Interviewer: The target is a Streptomyces acyl carrier protein: MPTDTEPAMPTDSGVPTDAEPVDSRSMAVDCGSMAVDVARIVADLLDVDQAGLTPATLLADIEGWDSVNQLRLLLHLERDLSAPLDYDRFLSAASLADLVLLARHTAAGTA

The starting nanobody, numbered sequentially along its chain: EVQLVESGGGVVQPGGSLRLSCVASRILSRYSSIAWYRQTPGNQRDWLATITYEGDALYADSVKGRFTVSRDNAKNTVYLQMNSLRPEDTALYYCRDHLTGYWGQGTLVTVSS

This is the structural model for those sequences.
């Protein structure tokens, strides 16, 4: 496995290249000094494996998704973001990518 | 019903670029997100990128940095700019309206030396 010698190539992106690969990194939302991990919140709420969640995942396809859990998710996201989400956009979200993008939009607007 | 029509596919050399278009038959809802997918024979459709009405976008790691999605809401059109194309990008490319679940017909991209 000698091809694994990391070419000492620091990336400007700030992606943690020397850290454990975590799928949730693509769905984390920077909220000031902490990150809000949308995939982790969804996985914990619905008691499903976070590794099976991707930005393409449709909310309605996740086991346990229903209107009660949708509202619980709203509350968890708003608490972790410390900001209200646009309710109509939240209700219209179909995929995890939609939630991530809504959360990013919200976090950017609180500044 | 919303119909989506993809166009802009073709044959291109490795390292080349193409711009795909996805045109909707009606004004898309401001709550619609539009996503691009691609499919190779015998495989499931792979998600590539999603764009919101406001223009915020999220990309699959496999295409981040090479593909850019954008939209022109006045024309009901979403674009996929594909740069630095590789043979493994050869596929049928689709757009999908995530709010309604509708798919386009697909446009073929072939990257060959």
């Amino acid at each position: 496995m000698p091809t694994d010698t990391e070419p000492a190539m620091p990336t400007d992106s700030g992606v943690p290249t020397d850290a454990e690969p975590v799928d949730s990194r693509s769905m984390a939302v920077d909220c000031g000094s902490m990150a809000v991990d949308v995939a982790r919140i969804v996985a914990d709420l619905l008691d499903v494996d976070q590794a099976g969640l991707t930005p393409a995942t449709l909310l309605a396809d996740i086991e346990g998704w229903d209107s009660v859990n949708q509202l619980r998710l709203l509350l968890h996201l708003e608490r972790d973001l410390s900001a209200p989400l646009d309710y109509d956009r939240f209700l219209s979200a179909a995929s995890l990518a939609d939630l991530v993008l809504l959360a990013r939009h919200t976090a950017a607007g609180t500044a | 019903e919303v119909q989506l029509v993809e166009s802009g596919g073709g044959v291109v050399q490795p390292g080349g670029s193409l711009r795909l278009s996805c045109v909707a038959s009606r004004i898309l809802s401001r709550y619609s997100s539009i996503a691009w997918y691609r499919q190779t024979p015998g495989n499931q459709r792979d998600w590539l990128a999603t764009i919101t009405y406001e223009g915020d976008a999220l990309y699959a790691d496999s295409v981040k940095g090479r593909f850019t999605v954008s939209r022109d809401n006045a024309k009901n059109t979403v674009y996929l700019q594909m740069n630095s194309l590789r043979p493994e990008d050869t596929a049928l490319y689709y757009c999908r309206d995530h709010l309604t679940g509708y798919w386009g017909q697909g446009t073929l991209v072939t990257v060959s030396s």

Designer: Every structure and binding effect here is computed, not measured.

Interviewer: We begin with Tyr31Lys, Thr50Val, Leu58Ile and Leu99Trp. Binder Tyr31 lies against target Asp88, Arg89 and Ser92, and binder Leu99 grazes Ser92. Binder Thr50 and Leu58 meet target Leu101, with Leu58 also covering Pro55 and Ala97. Is this variant worth pursuing?

Designer: No, predicted binding is far worse, with no reliable pose. Lysine may clash electrically with target Arg89, but four simultaneous replacements obscure the cause.

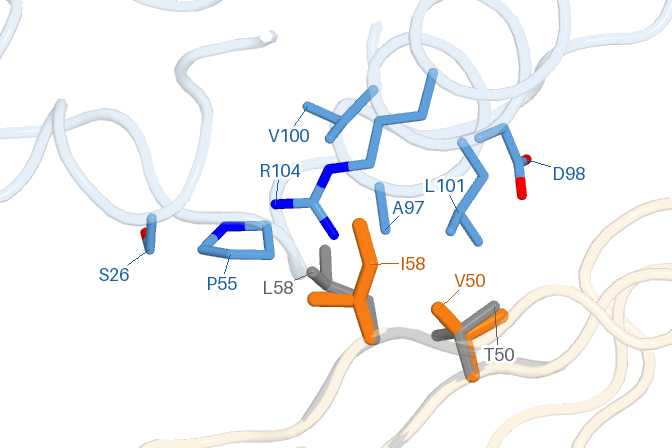
Leu58Ile and Thr50Val overlaid on the earlier pose near target Pro55, Ala97 and Leu101, with old side chains gray, new ones orange and target residues blue. In every panel, a dashed line is a polar contact in that particular model; the text goes by what most predictions agree on, which may be fewer bonds.

Interviewer: Binder Arg96, in CDR3, just brushes target Leu58. Can I order Arg96Lys without losing binding?

Designer: Yes, predicted binding holds about steady. The pose shifts, but lysine keeps the charge and the faint contact. The starting design remains the running best.

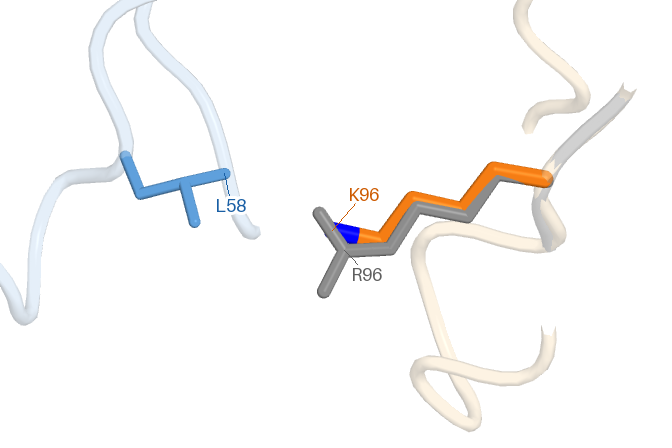
Arg96Lys near target Leu58, with the old binder overlaid on the new pose.

Interviewer: Binder Ser33, in CDR1, hydrogen-bonds to target Asp98, while binder Asp56 skims target Leu101 and His105. Do Ser33Gln and Asp56Thr tighten or loosen binding?

Designer: They loosen it greatly in the prediction, leaving placement uncertain. Glutamine may be too long for serine's hydrogen bond.

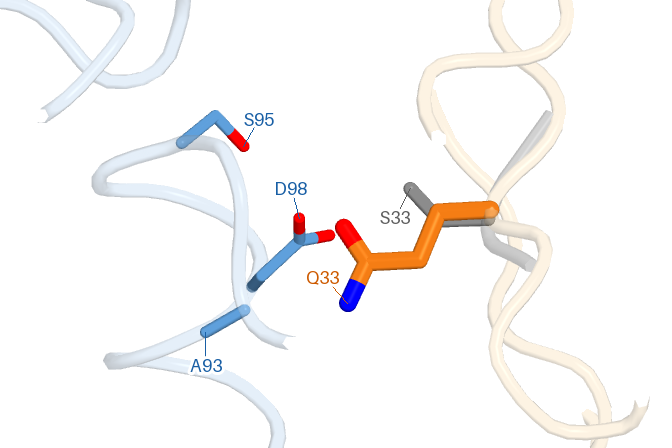
Ser33Gln overlaid on the earlier pose near target Ser95 and Asp98.

Interviewer: Binder Arg30 sits near the similarly charged target Arg89, and binder His98 grazes target Ala94, Ser95 and Asp98. Your verdict on Arg30Pro with His98Leu?

Designer: Looser, as modelled, with no dependable pose. Proline removes a repulsion but might distort CDR1.

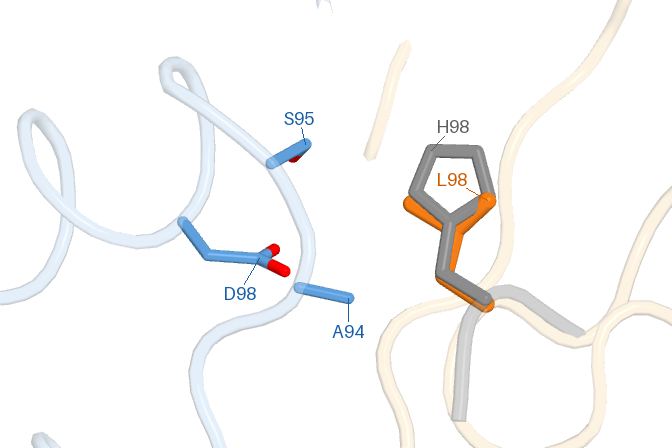
His98Leu overlaid on the earlier pose near target Ala94, Ser95 and Asp98.

Interviewer: Binder Thr52, in CDR2, rests on target Leu101. Is Thr52Asn better, worse or the same?

Designer: Better, by prediction, and it becomes the running best. Asparagine keeps that contact, and the pose shifts, bringing binder Glu54 against target His105. That reseating may explain the gain.

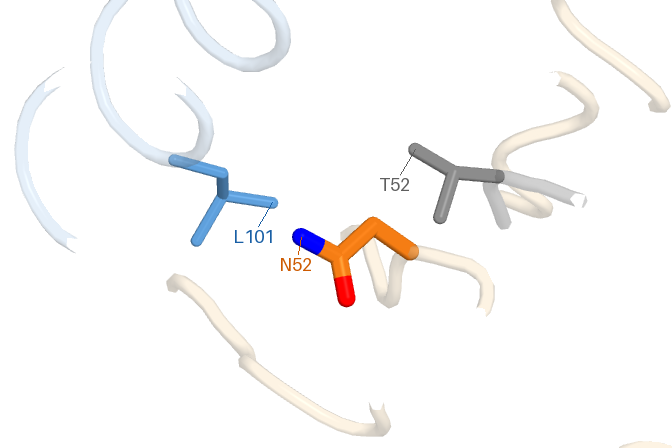
Thr52Asn beside target Leu101.

Interviewer: Now Tyr31Arg, Glu54Leu, Arg96Leu and His98Ser. Binder Tyr31 meets target Asp88 and Arg89, binder Glu54 touches His105 and salt-bridges Arg89, and binder Arg96 and His98 make only glancing contacts. Weaker or stronger?

Designer: Much weaker, computationally, with no trustworthy pose. Removing an acid and adding a base near target Arg89 probably hurts.

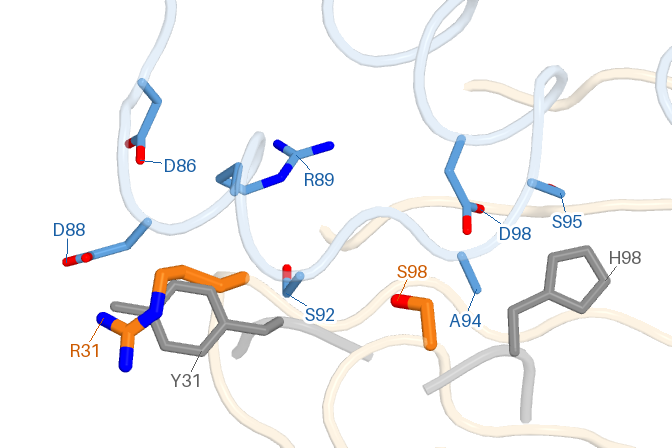
Tyr31Arg and His98Ser near target Asp88, Arg89, Ser92 and Asp98.

Interviewer: Binder His98 still grazes target Ala94, Ser95 and Asp98, and binder Gly101 has no lasting contact. Is His98Leu with Gly101Leu worth pursuing?

Designer: Yes, it is predicted to bind better and becomes the running best. Binder Leu98 still only grazes, and binder Thr50 leaves target Leu101, but binder Leu101 settles against target Leu58. That new hydrophobic contact plausibly helps. His98Leu is tolerated here, casting suspicion on the earlier Arg30Pro.

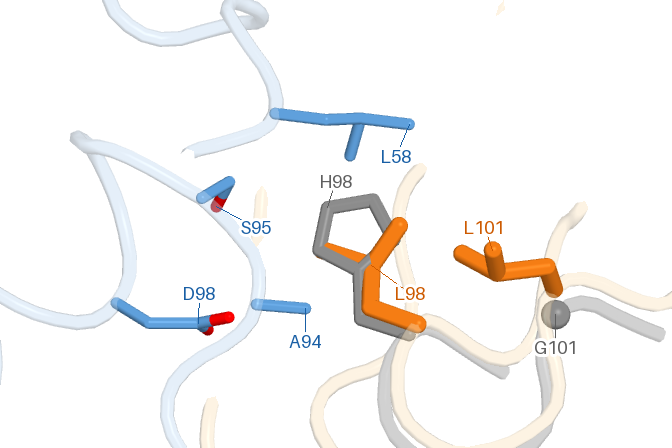
His98Leu and Gly101Leu near target Leu58, Ala94, Ser95 and Asp98.

Interviewer: Binder Thr50 now rests on target Ala97. Can I safely order Thr50Asp?

Designer: No, predicted binding drops sharply, and no clear pose emerges. Aspartate probably buries a charge against a nonpolar patch, close to the negative target Asp98.

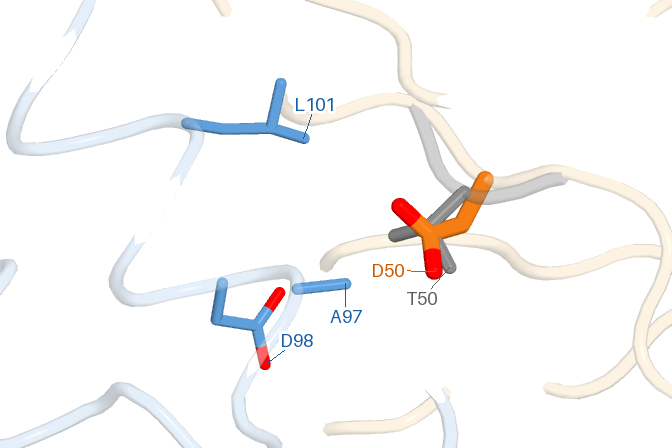
Thr50Asp overlaid on the earlier pose near target Ala97, Asp98 and Leu101.

Interviewer: Next come Tyr31Arg, Leu58Phe, Tyr59Arg and Leu98Glu. Binder Tyr31 covers target Asp88, Arg89 and Ser92, and binder Leu58 covers Pro55, Ala97, Val100 and Leu101. Binder Tyr59 brushes target Ser26, and binder Leu98 brushes Ala94, Ser95 and Asp98. Tightened or loosened?

Designer: Loosened, the prediction suggests. Binder Phe58 additionally reaches target Met27 and Arg104, and binder Arg31 hydrogen-bonds to Ser92. But Arg31 loses target Arg89, binder Arg59 has no steady partner, and binder Glu98 approaches target Asp98. That repulsion may outweigh the added packing.

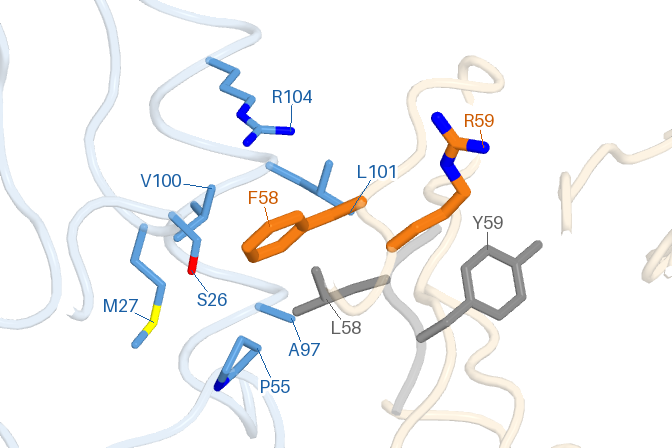
Leu58Phe and Tyr59Arg near target Ser26, Met27, Pro55 and Arg104.

Interviewer: Binder Ser33 bonds to target Asp98, and binder Glu54 pairs with target Arg89. Your verdict on Ser33Tyr with Glu54Leu?

Designer: Far looser in the model, without a credible pose. Tyrosine probably crowds serine's spot, and leucine cannot form a salt bridge.

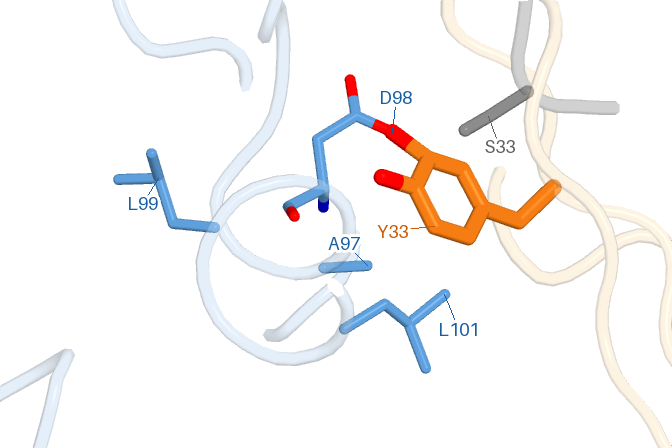
Ser33Tyr near target Ala97, Asp98 and Leu101.

Interviewer: Ser33Asn and Glu54Tyr alter those same polar contacts. They come with Leu58Ser, on the target's Pro55 patch, and Arg96Phe, at the faint contact with target Leu58. Better, worse or the same?

Designer: Far worse, by prediction, with placement unresolved. The salt bridge cannot survive, and serine at binder position 58 would likely leave the hydrophobic patch poorly covered.

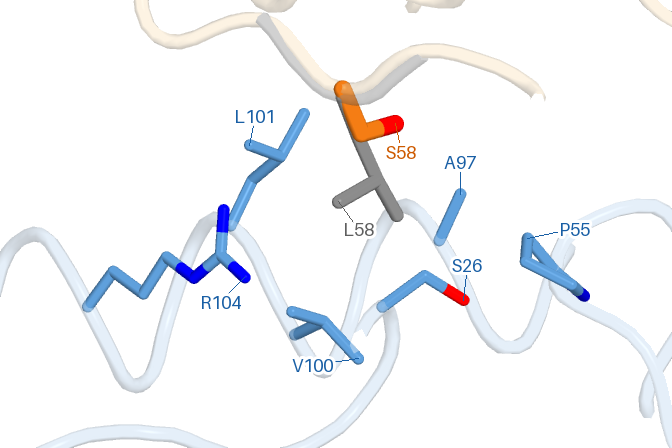
Leu58Ser overlaid on the earlier pose near target Pro55, Ala97, Val100 and Leu101.

Interviewer: Consider Arg30Tyr, Tyr31Phe, Leu58Ile and Leu101Met. Binder Arg30 makes a backbone hydrogen bond to target Arg89, despite their like charges. Binder Tyr31 and Leu58 cover their usual patches, and binder Leu101 meets target Leu58. Weaker or stronger?

Designer: Neither, as computed, so the running best stands. Binder Tyr30 only skims target Arg89, losing both bond and repulsion. The other three preserve their contacts, suggesting that similar nonpolar side chains suffice and Tyr31's hydroxyl is dispensable.

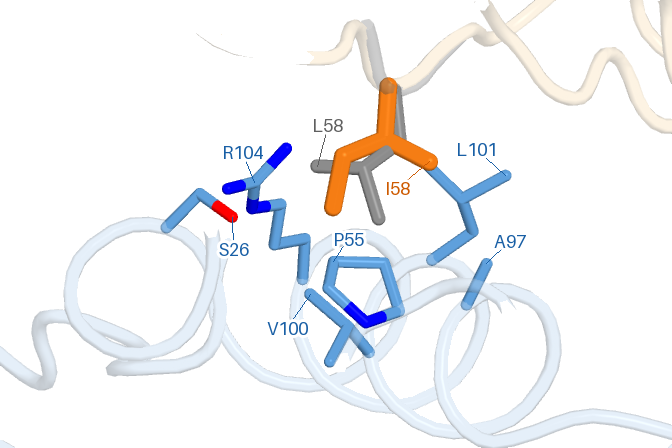
Leu58Ile near target Pro55, Ala97, Val100 and Leu101.

Interviewer: Binder Tyr31, Glu54 and, faintly, Tyr53 all meet target Arg89, while binder Leu101 meets target Leu58. Are Tyr31Met, Tyr53Met, Glu54Gln and Leu101Trp together worth pursuing?

Designer: No, predicted binding is much worse, with no convincing pose. Lost rings, the neutralized acid or tryptophan's bulk could each be responsible.

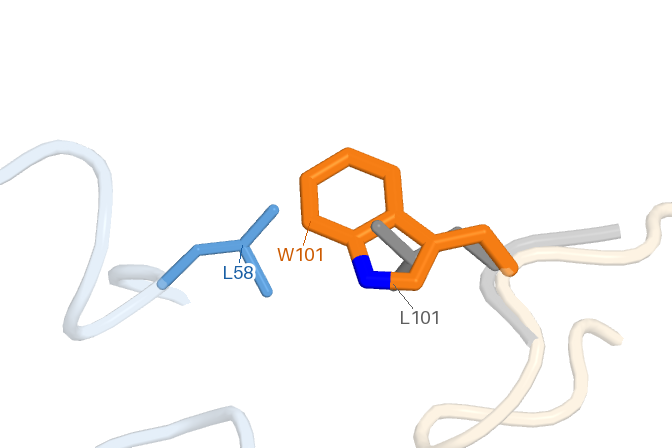
Leu101Trp overlaid on the earlier pose near target Leu58.

Interviewer: Binder Arg30 and Tyr31 contact target Arg89, binder Thr50 rests on Ala97, and binder Asp56 skims target Leu101 and His105. Can I order Arg30Ser, Tyr31Lys, Thr50Trp and Asp56Gly without worry?

Designer: No, expected binding falls steeply, and the pose is undetermined. Tryptophan may not fit threonine's space, and lysine again replaces a ring near positive charge.

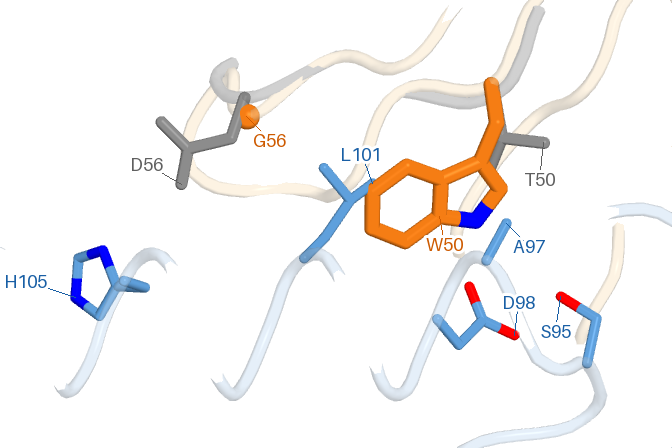
Thr50Trp and Asp56Gly overlaid on the earlier pose near target Ala97, Leu101 and His105.

Interviewer: Binder Ser32 and Ile34 have no regular target contact, binder Glu54 pairs with Arg89, and binder Leu101 meets target Leu58. Do Ser32Gly, Ile34Met, Glu54Asp and Leu101Met tighten or loosen binding?

Designer: They tighten it in the prediction, giving a new running best. Binder Asp54 and Met101 keep those partners, while Gly32 and Met34 gain none. Binder Arg30's repulsion with target Arg89 disappears, but binder Asp61 nears target Asp23, Tyr31 loses target Ser92, and Asn52 loses target Leu101. These contacts don't clearly explain the gain.

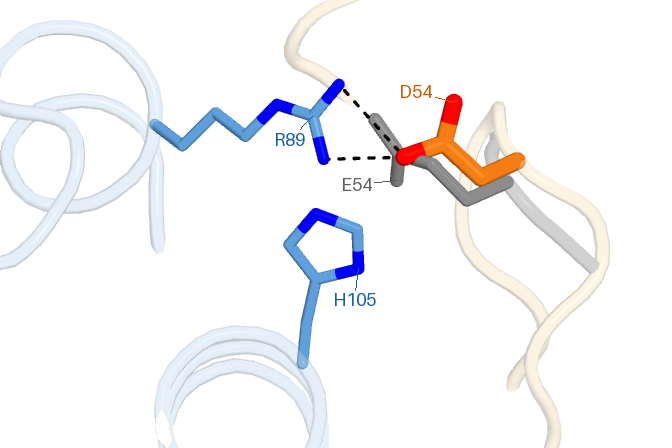
Glu54Asp near target Arg89 and His105.

Interviewer: Binder Ser33 still bonds to target Asp98, and binder Leu58 covers Pro55, Ala97 and Val100. Your verdict on Ser33Phe with Leu58Ile?

Designer: Far looser, as predicted, with no reliable pose. Isoleucine was tolerated earlier, so the likelier cause is phenylalanine, which is bulky and cannot make serine's hydrogen bond.

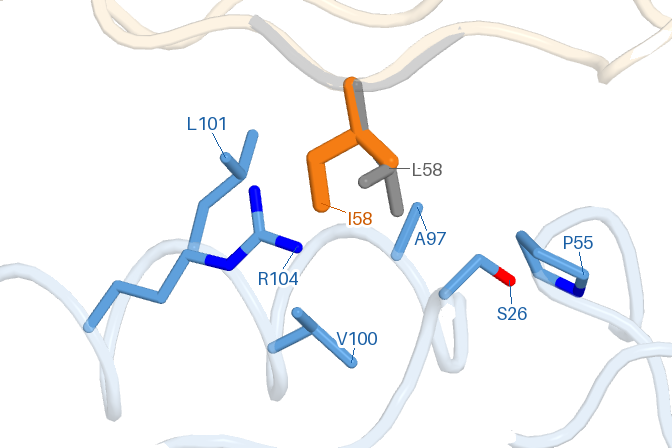
Leu58Ile overlaid on the earlier pose near target Pro55, Ala97 and Val100.

Interviewer: Which design is best overall?

Designer: The one carrying Ser32Gly, Ile34Met, Thr52Asn, Glu54Asp, His98Leu and Gly101Met. It is predicted to bind far better than the start, with a confidently modelled interface: EVQLVESGGGVVQPGGSLRLSCVASRILSRYGSMAWYRQTPGNQRDWLATINYDGDALYADSVKGRFTVSRDNAKNTVYLQMNSLRPEDTALYYCRDLLTMYWGQGTLVTVSS

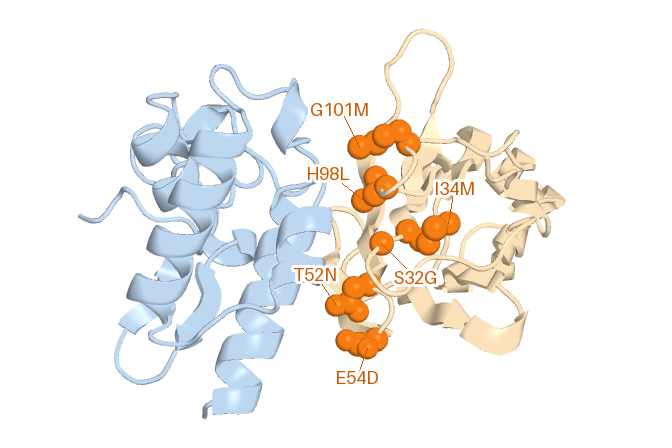
The final complex, target pale blue and binder pale orange, with side chains differing from the start as orange spheres.

Interviewer: What does this target want from a binder?

Designer: The predictions favor serine at binder position 33, bonding to target Asp98, and an acid at 54, pairing with target Arg89. An aromatic ring at binder 31 suits target Asp88 and Arg89. Nonpolar contacts carry the rest: binder Trp47 on target Pro55 and Ala56, binder Leu99 on Ser92, leucine or isoleucine at binder 58 over Pro55, Ala97 and Val100, and leucine or methionine at binder 101 against target Leu58. They also favor asparagine at binder 52 and keeping Thr50 over target Ala97.

They disfavor aspartate at binder 50. Enlarging binder 33, removing the acid at 54 or the ring at 31, and placing glutamate at 98 also look risky, though each was seen only alongside other replacements.